Interface review of a minibinder against a ribonuclease P protein

A methionine on a helix, with arginines nearby and a strand and proline-bearing loops alongside, marked the binding site on the ribonuclease P protein component from Alphaproteobacteria. Mutants of a 93-residue minibinder were each compared with the parent, meaning the best design up to that point. All structures and effects came from computation, and none was measured in an experiment.

Target sequence: MTRRADFLAANRGLRAPMPGFVLLVRDRHDGDSMPRLGITVTKKIGGAVVRNRMKRRFRMLAAELLPTEGFEGADHVLIGRQGGIERDYQALRGELSRALRKIGGRRGKPSPEVSQPDPQR

Starting binder: GKKAMKKFKKAFFKLARLARKEFRRLKRKGIRWTRRTIERFIRKNKKLVRKFLRLLKKAGASKRILAELIVSNFPSNELFNFGILVFRIIEQQ

In the starting model, the binder's third helix lay across that methionine, target M60. Its fourth helix reached from target A63 and P67 to the loop and strand running from M34 to L37.

The edit R64F put an aromatic ring on the binder's third helix, where arginine had rested against target M60, E64 and Y89. The mutant was predicted to bind worse. Phenylalanine touched the same residues, so the contacts did not explain the loss, although a rigid, nonpolar ring may have been a poor neighbour for the acidic E64.

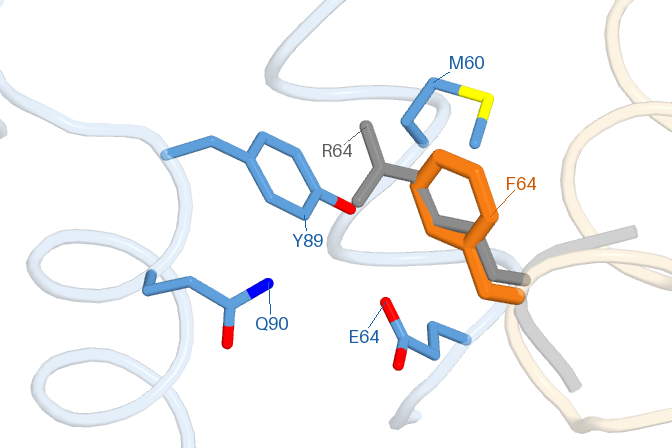
Binder edit R64F, with the old side chain in gray, the new one in orange, and target M60, E64, Y89 and Q90 in blue. Throughout, dashed lines are the polar contacts of just the one model drawn; the text counts only contacts that most of the models share.

On the binder's second helix, R35K exchanged an arginine lying against target M34 for another positive residue. Predicted affinity was about the same, and the parent stayed. Lysine kept the M34 contact and made a backbone hydrogen bond with target D32, which apparently added little.

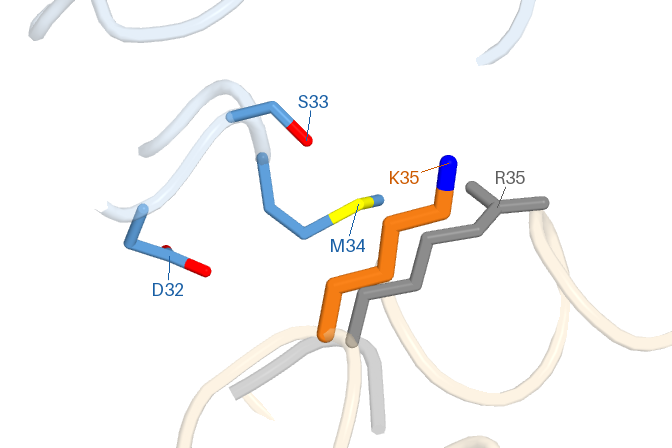
Binder edit R35K beside target D32, S33 and M34.

R64Q replaced the binder arginine next to target M60, E64 and Y89 with a neutral amide. This left predicted binding essentially unchanged, and the edit was not kept. Glutamine only grazed M60, suggesting that neither the positive charge nor the full reach of arginine was needed.

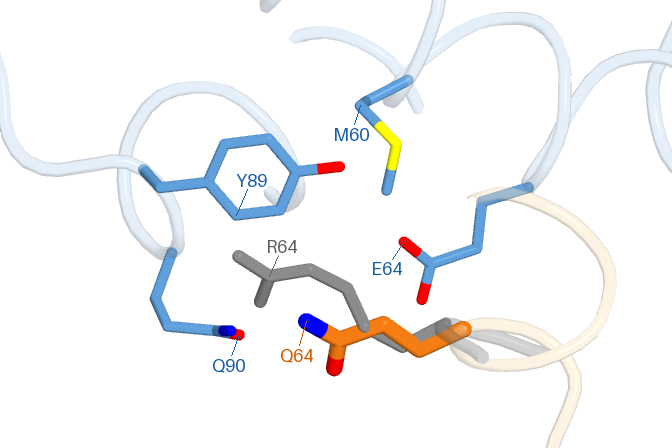
Binder edit R64Q with target M60, E64, Y89 and Q90.

With R35M, the binder arginine touching target M34 became a flexible, nonpolar residue. The mutant was predicted to bind about as well as the parent and was set aside. Methionine lost M34 and merely brushed target D32 and S33, so the original contact probably contributed little.

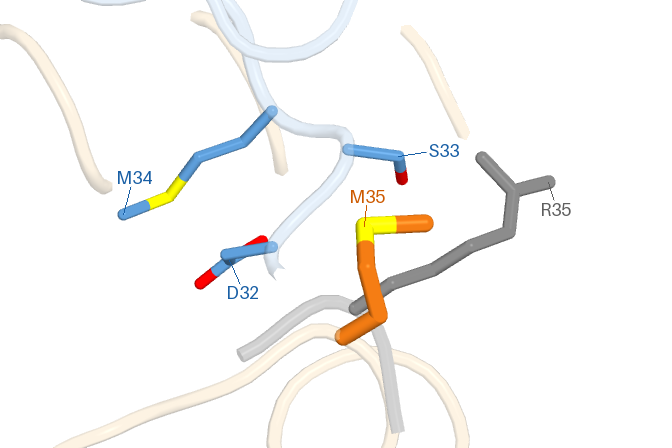
Binder edit R35M near target D32, S33 and M34.

S72D added a negative charge to the binder's third helix, at a serine with no consistent target contact. Predicted affinity increased, and this mutant became the parent. The aspartate formed a salt bridge with target R56. The likely gain came from giving that arginine a charged partner, which the short, neutral serine could not provide.

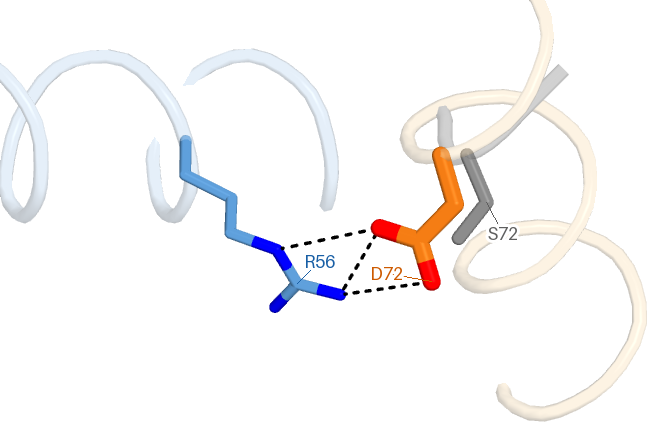
Binder edit S72D and target R56.

On the binder's fourth helix, R88F replaced an arginine that leaned on target P67 and hydrogen-bonded to its backbone. The edit was predicted to weaken binding greatly and was dropped. The complex could not be modelled reliably, leaving no new contacts to interpret. Possibly the stiff ring could not follow the target loop as a flexible, polar side chain could.

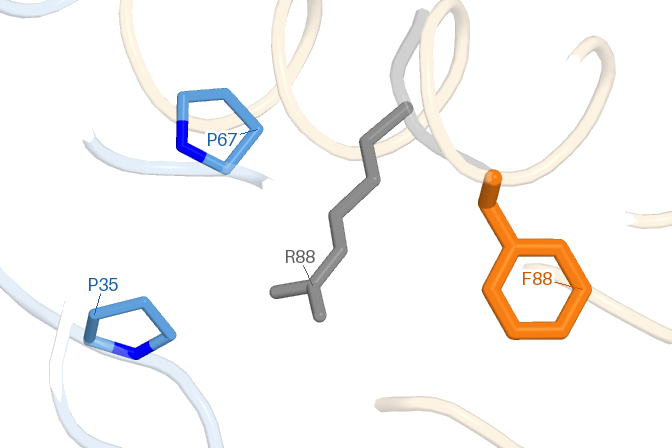
Binder edit R88F with target P35 and P67.

R64G removed the binder side chain that met target M60, E64 and Y89. Predicted affinity decreased. Glycine made only faint contact with M60 and E64, while elsewhere binder R32 gained a salt bridge to target D30 and approached the like charge of target R36. Since glutamine had been tolerated with little contact, the cost may have come from glycine's tendency to loosen a helix.

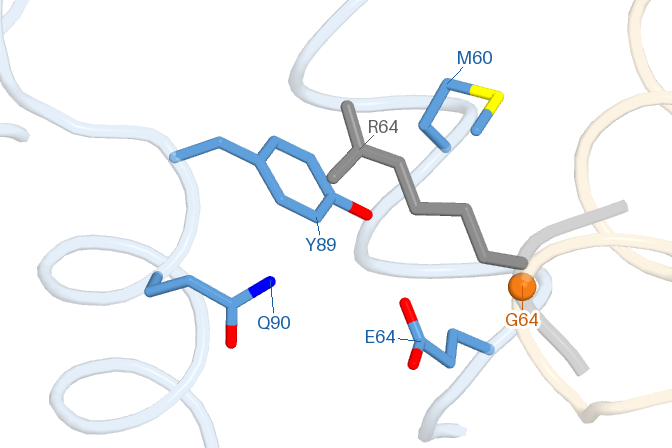
Binder edit R64G beside target M60, E64, Y89 and Q90.

Binder E68 lay against target M60, and E68L made it hydrophobic. This mutant was predicted to bind worse than the parent. Leucine still touched M60, so the contacts offered no clear cause. One possibility was that glutamate's negative charge had suited the arginine-bearing target helix.

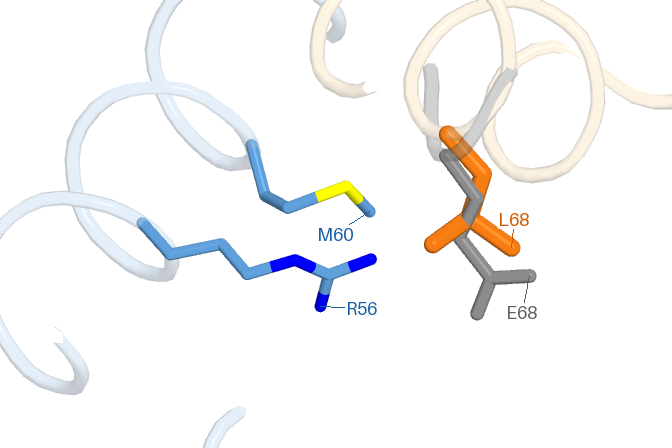
Binder edit E68L with target R56 and M60.

R35K was next applied to the parent carrying D72, again replacing the binder arginine against target M34. Predicted binding hardly changed, and arginine was retained. As before, lysine touched M34 and formed a backbone hydrogen bond with target D32, consistent with a tolerant position.

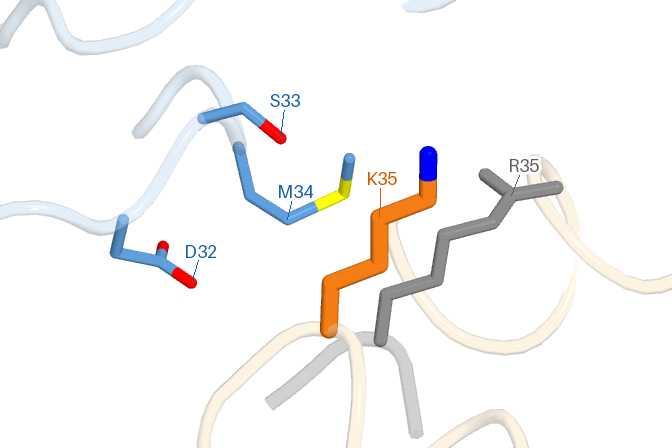
Binder edit R35K shown with target D32, S33 and M34.

D72R reversed the charge of the binder aspartate paired with target R56. The reversal was predicted to weaken binding, so D72 stayed. Arginine found no lasting contact with the target. Together with the serine comparison, this pointed to the salt bridge as the useful feature of the position.

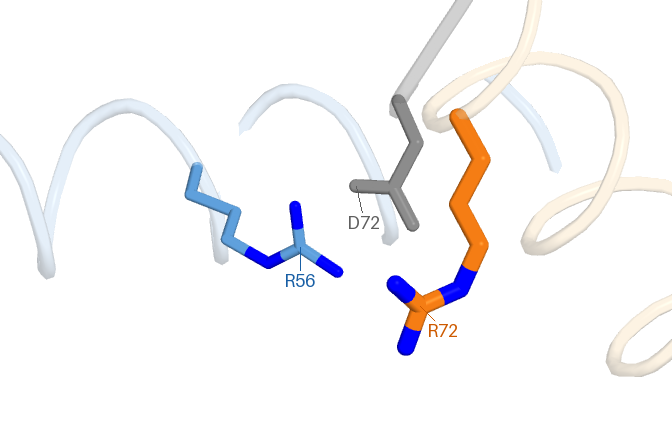
Binder edit D72R and target R56.

In the binder's fourth helix, I84L moved the branch point of a hydrophobic side chain that touched target A63 in the parent. The mutant was predicted to bind better and became the parent, carrying D72 with it. Leucine reached both A63 and P67 on the target, and binder A67 picked up a contact with target E64. Leucine's shape probably fitted this nonpolar patch more closely, and its greater preference for helices may also have helped.

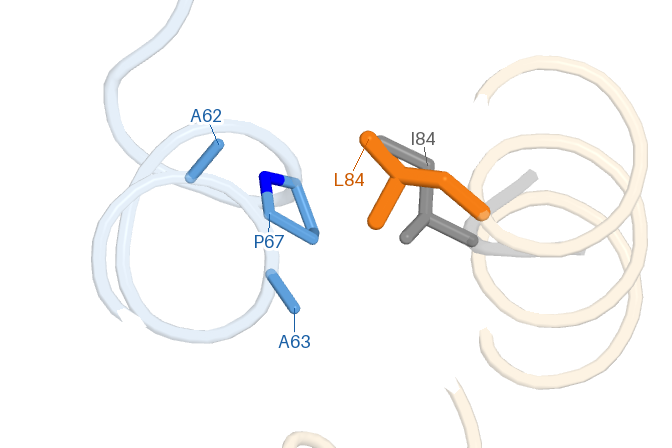
Binder edit I84L with target A62, A63 and P67.

T34K placed a positive charge in a binder loop, where threonine had lightly touched target D32 and M34. There was no appreciable change in predicted affinity, and the edit was not carried forward. Lysine only skimmed D32, without forming a salt bridge, and binder L85 lost contact with target P35. Simply bringing opposite charges near each other seemed insufficient here.

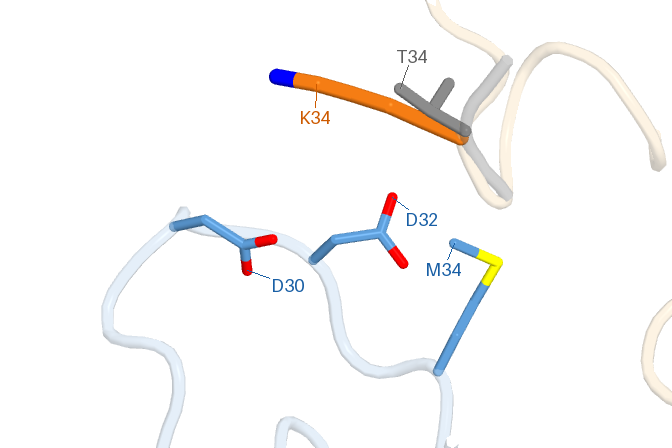
Binder edit T34K near target D30, D32 and M34.

Binder N81 sat against target R36 and L37 and hydrogen-bonded to the L37 backbone, and N81W replaced it with a large aromatic residue. Predicted affinity decreased sharply. The binder shifted, and tryptophan touched target M34 instead of the strand. Binder K63 and F80 gained contacts, but binder W33, R35 and R64 lost theirs with target R36, M34 and E64, respectively. The ring was probably too bulky for a place where a small amide could pair with the backbone.

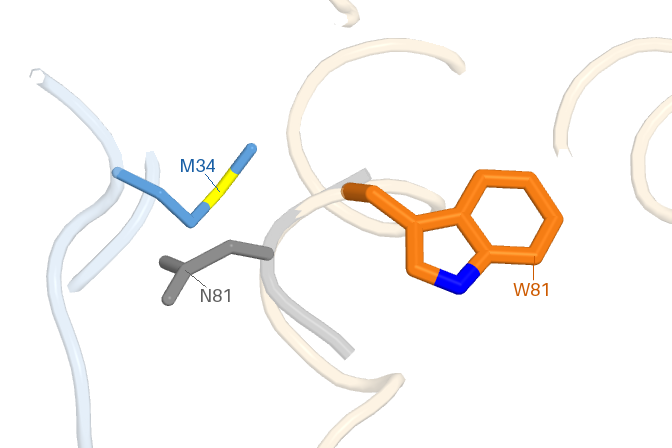
Binder edit N81W with target M34, the old binder overlaid on the new pose.

L85E introduced a carboxylate where the binder's leucine had rested on target M34 and P35. This mutant was predicted to bind far worse, and it yielded no dependable model of the complex. A plausible reason was the cost of shielding a negative charge from water beside nonpolar side chains and backbone carbonyls.

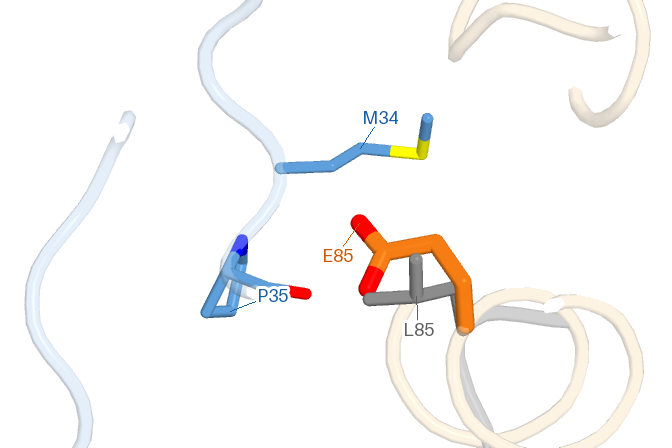
Binder edit L85E with target M34 and P35, the mutant overlaid on the parent's pose.

L85N gave the same binder position, against target M34 and P35, a short neutral amide. The edit was predicted to strengthen binding greatly and joined D72 and L84 in the parent. Asparagine kept the M34 contact and hydrogen-bonded to the backbone of P35, although binder R88 lost its hydrogen bond to target P67. Unlike leucine or charged glutamate, asparagine can donate a side-chain hydrogen bond to a carbonyl, which likely explained its advantage.

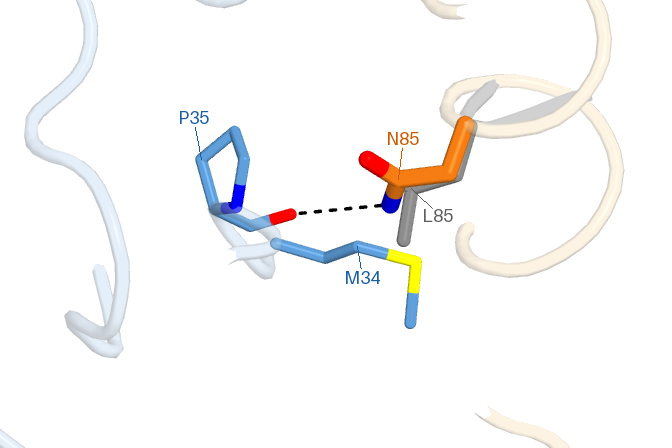
Binder edit L85N beside target M34 and P35.

K63N shortened and neutralized a lysine on the binder's third helix that had hydrogen-bonded to target T68. Predicted affinity held about level, so the parent remained. Asparagine touched target E64 and bonded to its backbone, while binder W33 gained a backbone hydrogen bond with target R36. The new interactions may simply have offset the lost one.

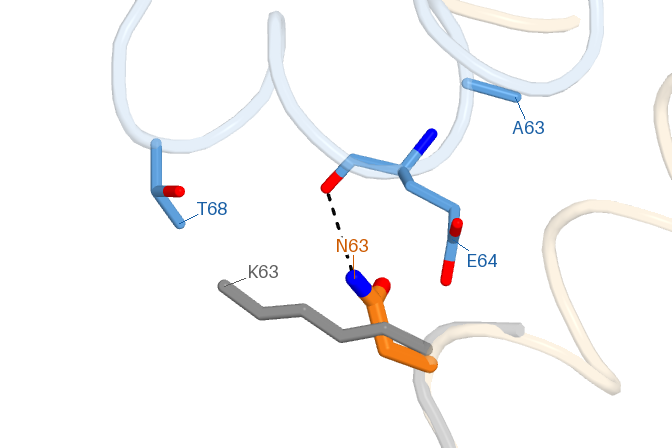
Binder edit K63N with target A63, E64 and T68.

The best design overall combined S72D, I84L and L85N. Its interface was modelled with confidence, and it was predicted to bind far better than the starting binder.

Final binder: GKKAMKKFKKAFFKLARLARKEFRRLKRKGIRWTRRTIERFIRKNKKLVRKFLRLLKKAGASKRILAELIVDNFPSNELFNFGLNVFRIIEQQ

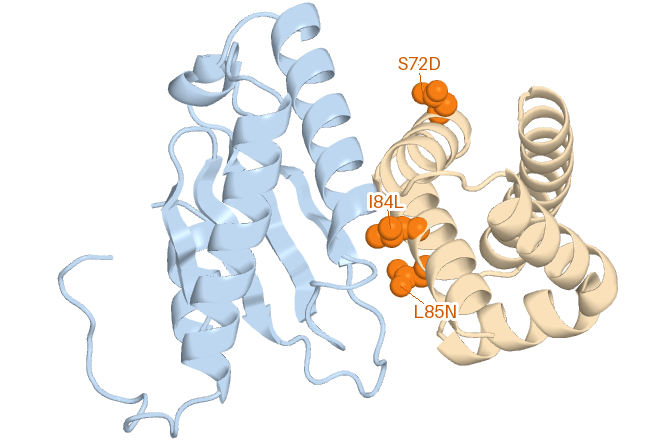
The whole final complex, with the target in pale blue, the binder in pale orange, and the side chains that differ from the start as orange spheres.

Taken together, the predictions favored small, neutral amides at binder positions 81 and 85, where they could hydrogen-bond to the target backbone at L37 and P35. They also favored leucine at 84 against target A63 and P67, aspartate at 72 opposite target R56, and keeping binder R88 and E68. The value of R88 probably went beyond its hydrogen bond, which the best design lacked. Binder A67, V71 and F80 supplied nonpolar contact along the target helix around M60, but no edit tested them.

Binder positions 34, 35 and 63 accepted the edits tried without predicted benefit, and position 64 accommodated either arginine or glutamine. The predictions argued most strongly against tryptophan at 81, glutamate at 85 and phenylalanine at 88, all on the binder's fourth helix. On the third helix, they disfavored phenylalanine or glycine at 64, leucine at 68 and arginine at 72.